# Editing a nanobody against GcvH

The target is GcvH, a glycine cleavage system protein from an unclassified Caballeronia, and the binder is a nanobody. All structures and effects on binding described here come from modeling and have not been tested by experiment.

Target sequence: MDFPQELRYTASHEWIRVEPDGIAAIGLTSHAGEALGDIVFVELPNVGADVTAGLACALVESVKAASDIYAPLTGKVTAINETVKNSPDTMMEAPYENWLFKISFDGEQQLAPLLSADDYAHGLE

Starting nanobody: QVQLVESGGGLVQAEGSLRLSCLVSGDLSNAKSAGWYRQAPGKQREFVARIEEGDKLEYADSVRGRFTISKDNSKKTLYLQMGSLQPEDTAVYYCRLSRPRMYWGQGTQVTVSS

In silico complex, binder last:
């Protein structure tokens, strides 16, 4: 299973794409999708809400499980993916294109604890 | 900030009924969603019932027709009326609120004996 090398990852199976101007796009890895099965519901944070690294800020549900989605960075939510909100069953058709929400964050030092694709893959063994 | 306190759990025989309550320390009427989830030993936490925006009610298929979710905004309380209980309903039941932060209660044990 391939994890895009340009992304950063968390142990709780979020991926992070760093974008210009201190913005990060956040999604769930393909591994999270396999563990959950068919996703039927997602609750995304409100635009403008504050989030704190390591705290739950969203929820994903499948027929067999409900799991929190943890913010990988401290910051403010700047966008949510309305297509995924309205059609959560399509999220895992392209998990690395179907971002869930975006965070404006301060300080590149916040990126230091995030995992490379290789480190994330090794943590799955 | 917001605290959720579940009550009403306990031991009940199969086919029995229980009502769970979740007292919310904040305004329940402005919640994005409010719901109940449960976790049985050795299983992942699963969805049970939810009130969404517009007062839309959703239920897991396993409880539809047996459980009823409701709320009383003046009492700041979310309820789960559970009927026709089976041993498979044995779990810790958690109250959850989204407003705009996500809050979970500590859980209340429901045990259904055969």

Residues are numbered sequentially along each chain, without an antibody numbering scheme.

The starting design sits against target strands that expose Glu43, Glu61 and Asp68. Around target Glu43, the binder's Arg96 forms a salt bridge, Ser33 and Ser98 make hydrogen bonds, and Lys32 and Met102 pack close by. Target Glu61 pairs with the binder's Arg50, hydrogen-bonds to Tyr37 and touches Phe47. Elsewhere in the framework, Gln44 rests on target Ala65, Arg45 makes a backbone hydrogen bond with target Ala66, and Trp104 hydrogen-bonds to target Asp68.

Each mutant is compared with the parent sequence, meaning the best design up to that point.

## 1. Ser33→Lys

Under Ser33→Lys, the predicted affinity of this binder moves downward. Ser33, in CDR1, hydrogen-bonds to target Glu43. Lysine might seem a natural partner for a glutamate, but the mutant cannot be placed on the target with confidence. One inference is that the position suits a short hydroxyl and has little room for a long chain. Serine stays.

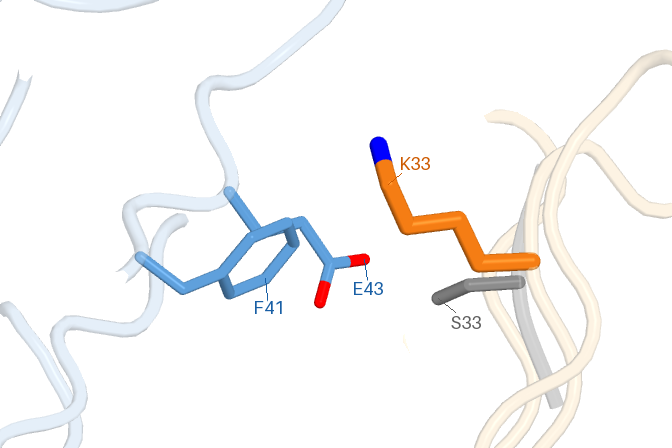
Ser33→Lys near target Phe41 and Glu43, with the old side chain gray, the new one orange and target residues blue. Here and below, any dashes link polar atoms that lie close in one sampled model; some don't hold up in repeat predictions, and the text doesn't count them.

## 2. Met102→Thr

Under Met102→Thr, computed affinity for the target goes up. In CDR3, methionine lies against target Glu43, Cys57 and Ala58. Threonine gives up those contacts, rests on target Ala56 and forms a backbone-to-backbone hydrogen bond with it. The shorter side chain may let the two main chains settle together. This mutant becomes the parent sequence.

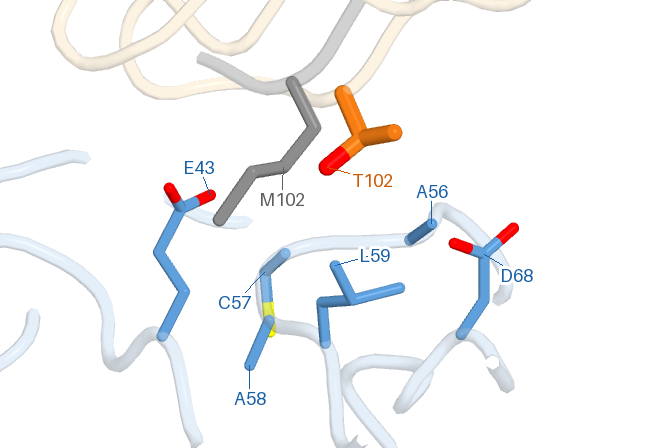
Met102→Thr with target Glu43, Ala56 through Leu59, and Asp68.

## 3. Arg50→Lys

With Arg50→Lys, the modeled complex seems much more loosely bound. Arg50, in CDR2, lies on target Phe41 and forms a salt bridge with Glu61. Lysine keeps the charge, yet yields no reliable binding geometry. Arginine's flat guanidinium group can both lie against an aromatic ring and donate hydrogen bonds to a carboxylate, a double role that lysine probably fills poorly. The edit is dropped.

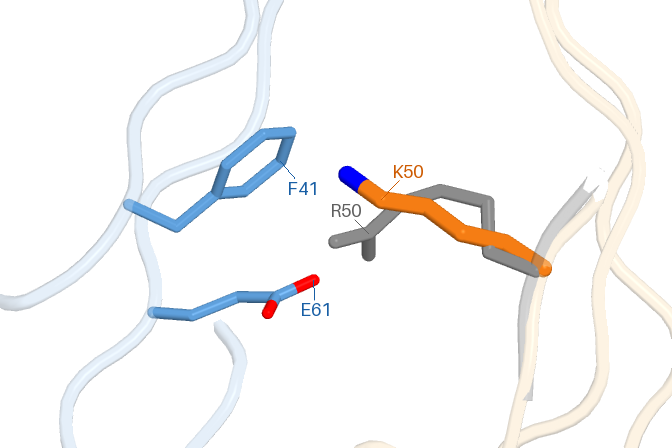
Arg50→Lys, laid onto the parent's pose, beside target Phe41 and Glu61.

## 4. Pro100→Asn

As far as binding the target goes, Pro100→Asn is predicted to be beneficial. The CDR3 proline rests on target Ala49, whereas asparagine only grazes Ala49 and Asp50, so the contacts do not explain the gain. Removing proline's backbone constraint might help the loop. Asn100 is carried forward.

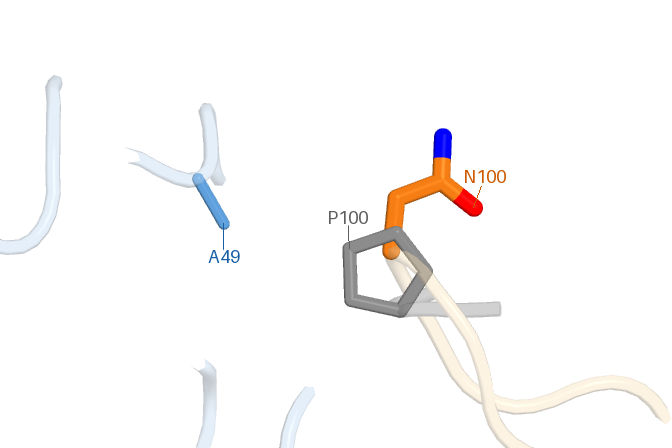
Pro100→Asn next to target Ala49.

## 5. Thr102→Asn

The likely effect of Thr102→Asn is that binding gets stronger. Asparagine preserves both the packing and the backbone hydrogen bond at target Ala56, and adds hydrogen bonds to Asp68 and the backbone of Ala58. Its amide appears to reach polar partners that threonine misses. The binder's Trp104 loses its packing against target Asp68, evidently an affordable cost. Asn102 joins the parent sequence.

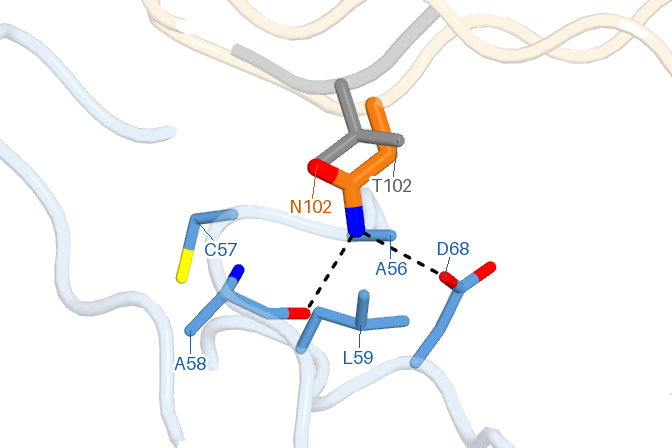
Thr102→Asn beside target Ala56 through Leu59, and Asp68.

## 6. Arg101→Phe

If Arg101→Phe is made, the binder is expected to bind the target about equally well. Arginine at this CDR3 position leans on target Leu55, and phenylalanine touches both Leu55 and Thr52. Either side chain can offer nonpolar surface to a leucine, which suggests that the charge is not essential here. The added contact brings no clear gain, so Arg101 remains.

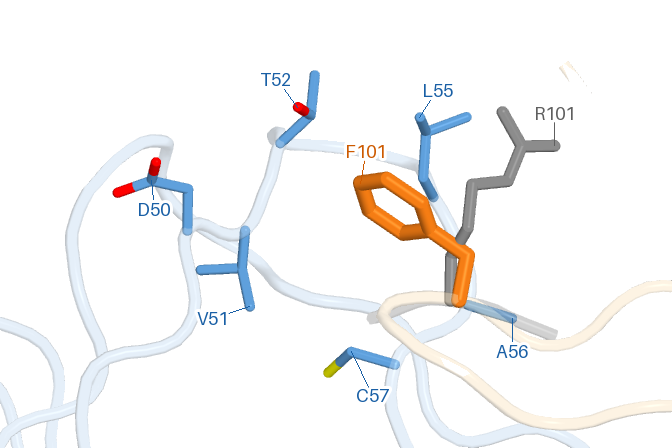
Arg101→Phe among target Asp50 through Thr52 and Leu55 through Cys57.

## 7. Asn102→Pro

Under Asn102→Pro, the modeled affinity of this binder hardly moves. Proline sits against target Ala56 and Cys57 but makes none of asparagine's hydrogen bonds. Those bonds are therefore not the only way to use this position. A compact ring that fits the surface and stiffens the loop may compensate for them. The parent sequence keeps asparagine.

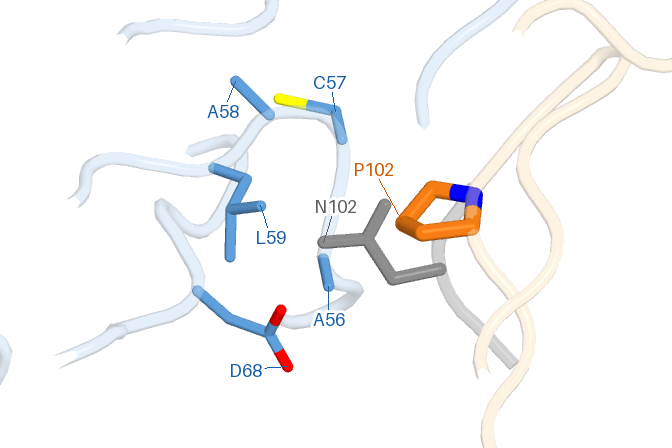
Asn102→Pro with target Ala56 through Leu59, and Asp68.

## 8. Arg96→Lys

Under Arg96→Lys, predicted affinity for the target goes down. Both residues at this CDR3 position form a salt bridge with target Glu43 and lie against Leu59, so the contacts alone do not account for the decline. Arginine's broader charged group may engage the carboxylate with better geometry. Arg96 is retained.

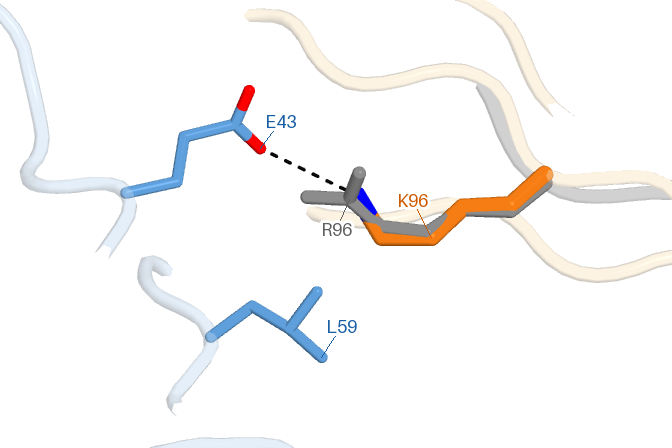
Arg96→Lys facing target Glu43 and Leu59.

## 9. Asn102→Tyr

With Asn102→Tyr, the computed complex seems far more loosely bound. Tyrosine spreads over target Ala56, Cys57 and Ala58, but asparagine's hydrogen bonds vanish, and the binder's Lys32 no longer packs against target Glu43. Proline gives up the same bonds without a clear penalty, so the ring's bulk is a likely part of the problem. The parent sequence is unchanged.

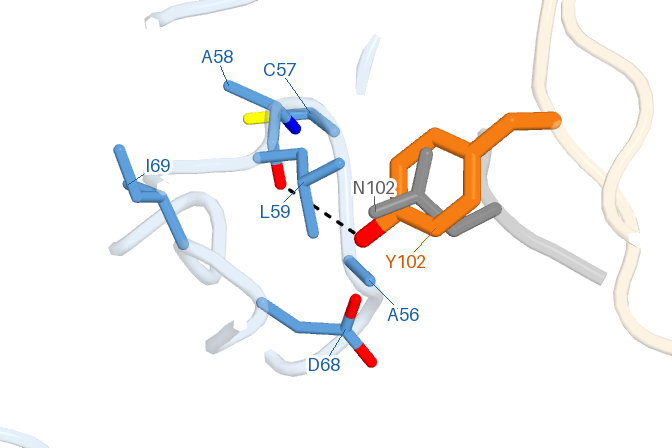
Asn102→Tyr against target Ala56 through Leu59, Asp68 and Ile69.

## 10. Arg96→Glu

As far as binding the target goes, Arg96→Glu is predicted to be strongly detrimental. Arginine pairs with target Glu43 and touches Leu59, while the glutamate mutant finds no dependable pose. Reversing the charge presumably turns attraction into repulsion. Read alongside the smaller loss with lysine, this suggests that the position needs positive charge and prefers it as arginine, which stays.

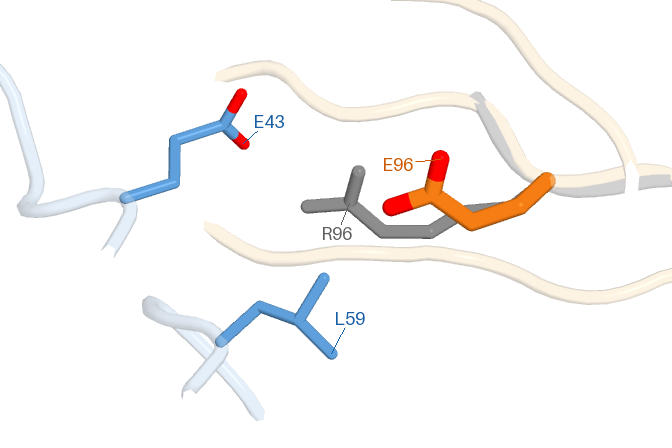
Arg96→Glu, superimposed on the parent's pose, near target Glu43 and Leu59.

## 11. Ser98→Lys

The likely effect of Ser98→Lys is that binding gets much weaker. Ser98, in CDR3, hydrogen-bonds to target Glu43, and with lysine the placement of the binder becomes uncertain. As at position 33, a complementary charge does not make a good substitute for serine, probably because space around this glutamate is tight. The edit is set aside.

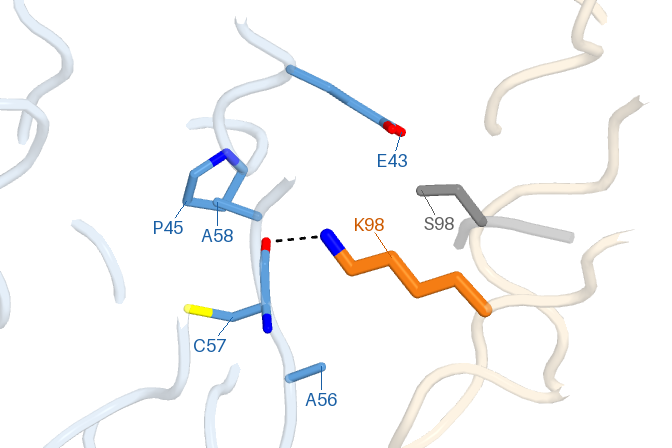
Ser98→Lys with target Glu43, Pro45 and Ala56 through Ala58.

## 12. Lys32→Gln

If Lys32→Gln is made, the binder is expected to bind the target better. The CDR1 lysine touches target Glu43 and Asn46 and hydrogen-bonds to Asn46 and the backbone of Leu44. Glutamine keeps only the bond to Leu44.

Meanwhile, the binder's Asn100 gains hydrogen bonds to the side chain and backbone of target Asn46 and settles against Ala49. A plausible reading is that lysine was occupying a partner that Asn100 can use more fully, so the benefit of an edit can appear at another residue. This mutant becomes the parent sequence.

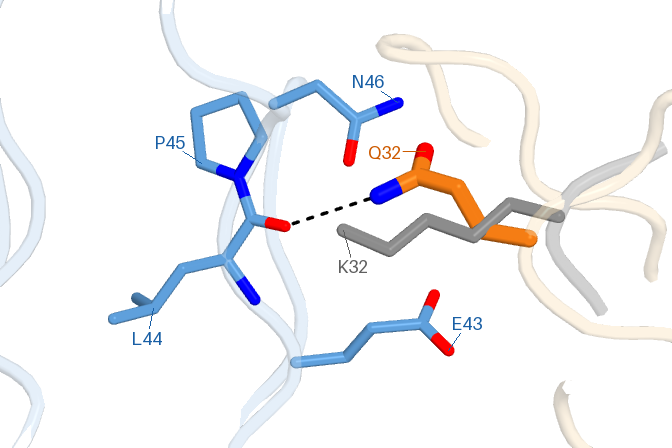
Lys32→Gln alongside target Glu43, Leu44, Pro45 and Asn46.

## 13. Asn100→Gly

Under Asn100→Gly, the computed affinity of this binder moves downward. Asparagine's hydrogen bonds to target Asn46 disappear, along with its packing on Asn46 and Ala49, and glycine merely brushes Asp50. The binder's Gln32 picks up contact with target Glu43, apparently too little to compensate. In this setting the amide seems to contribute something that backbone freedom cannot replace. Asn100 stays.

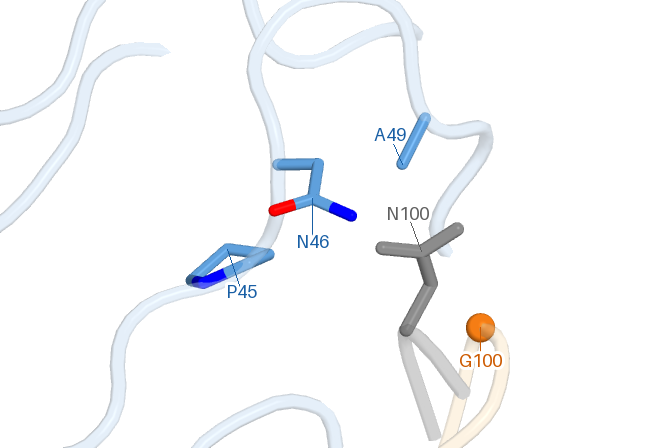
Asn100→Gly near target Pro45, Asn46 and Ala49.

## 14. Asn102→Ala

Under Asn102→Ala, modeled affinity for the target goes down sharply. Alanine keeps the backbone hydrogen bond to target Ala56 but loses the packing there and the bonds to Ala58 and Asp68. The binder's Trp104 regains its packing against target Asp68 without rescuing the result. Small size is evidently not enough, perhaps because alanine offers neither asparagine's amide nor proline's snug, rigid ring. The edit is not kept.

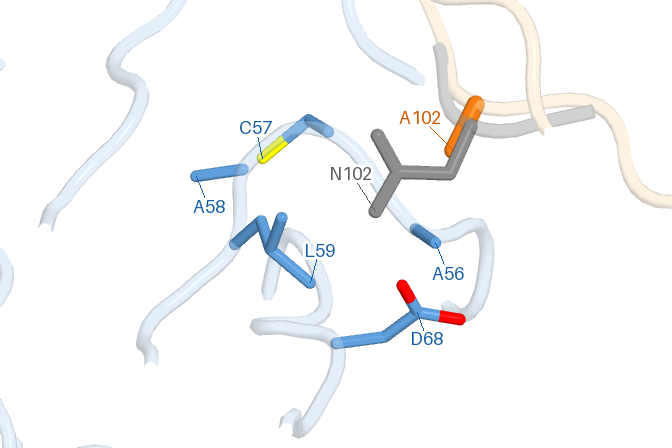
Asn102→Ala beside target Ala56 through Leu59, and Asp68.

## 15. Ser98→Thr

With Ser98→Thr, the predicted complex seems much more loosely bound. Threonine keeps the hydrogen bond to target Glu43 and also packs against it, so no missing contact explains the drop. Its extra methyl group may crowd the glutamate or strain the loop. Lysine's result also fits the idea that there is little room beyond serine, which remains in place.

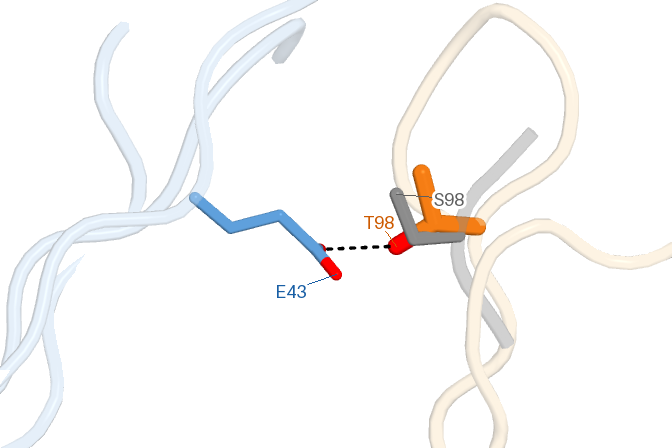
Ser98→Thr next to target Glu43.

## 16. Asn102→Trp

As far as binding the target goes, Asn102→Trp is predicted to be highly detrimental. Where asparagine hydrogen-bonds to target Ala56, Ala58 and Asp68, tryptophan leaves the complex without a trustworthy arrangement. Together with tyrosine, it suggests that a large aromatic ring does not fit here. The parent sequence stands.

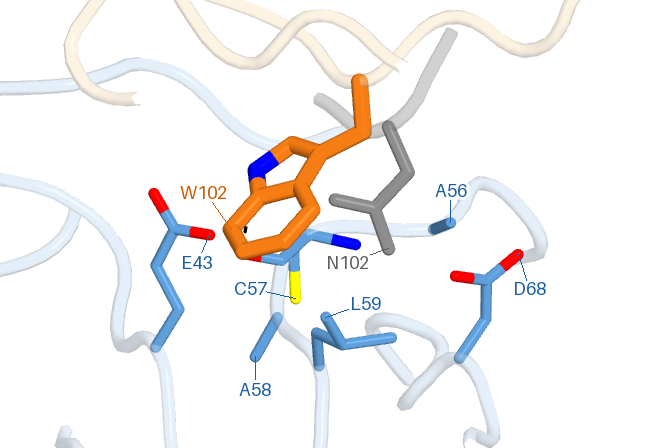
Asn102→Trp among target Glu43, Ala56 through Leu59, and Asp68.

## The resulting design

The best design overall is mutant 12, which carries Lys32→Gln + Pro100→Asn + Met102→Asn, the last reached by way of threonine. It is predicted to bind far better than the starting nanobody, and its interface is modeled with confidence.

Final sequence: QVQLVESGGGLVQAEGSLRLSCLVSGDLSNAQSAGWYRQAPGKQREFVARIEEGDKLEYADSVRGRFTISKDNSKKTLYLQMGSLQPEDTAVYYCRLSRNRNYWGQGTQVTVSS

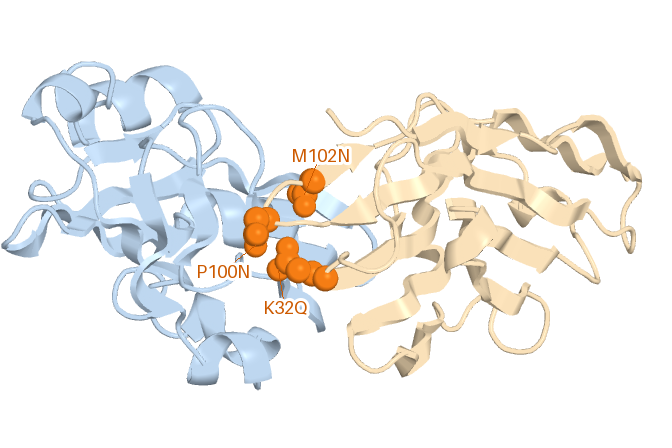
The whole final complex, with the target pale blue, the binder pale orange and side chains that differ from the start as orange spheres.

## What this target wants from a binder

The predictions favor arginine opposite the two central glutamates: binder Arg96 for target Glu43 and Leu59, and binder Arg50 for target Glu61 and Phe41. They also favor serine at binder positions 33 and 98, where small hydroxyls reach target Glu43. Framework residues Tyr37, Gln44, Arg45, Phe47 and Trp104 complete the interface, though their importance is not tested.

Along the target's loops, the models prefer neutral amides. Binder Gln32 bonds to the backbone of target Leu44 and leaves Asn46 to binder Asn100. Position 102 does best with a compact residue that fits against target Ala56, either asparagine with its hydrogen bonds or proline. Position 101, on target Leu55, accepts arginine or phenylalanine.

The predictions argue against lysine at binder positions 32, 33, 50, 96 and 98, despite the acidic surface. They also disfavor negative charge at 96, even threonine's added methyl at 98, glycine or proline at 100, and alanine, methionine or a large aromatic at 102.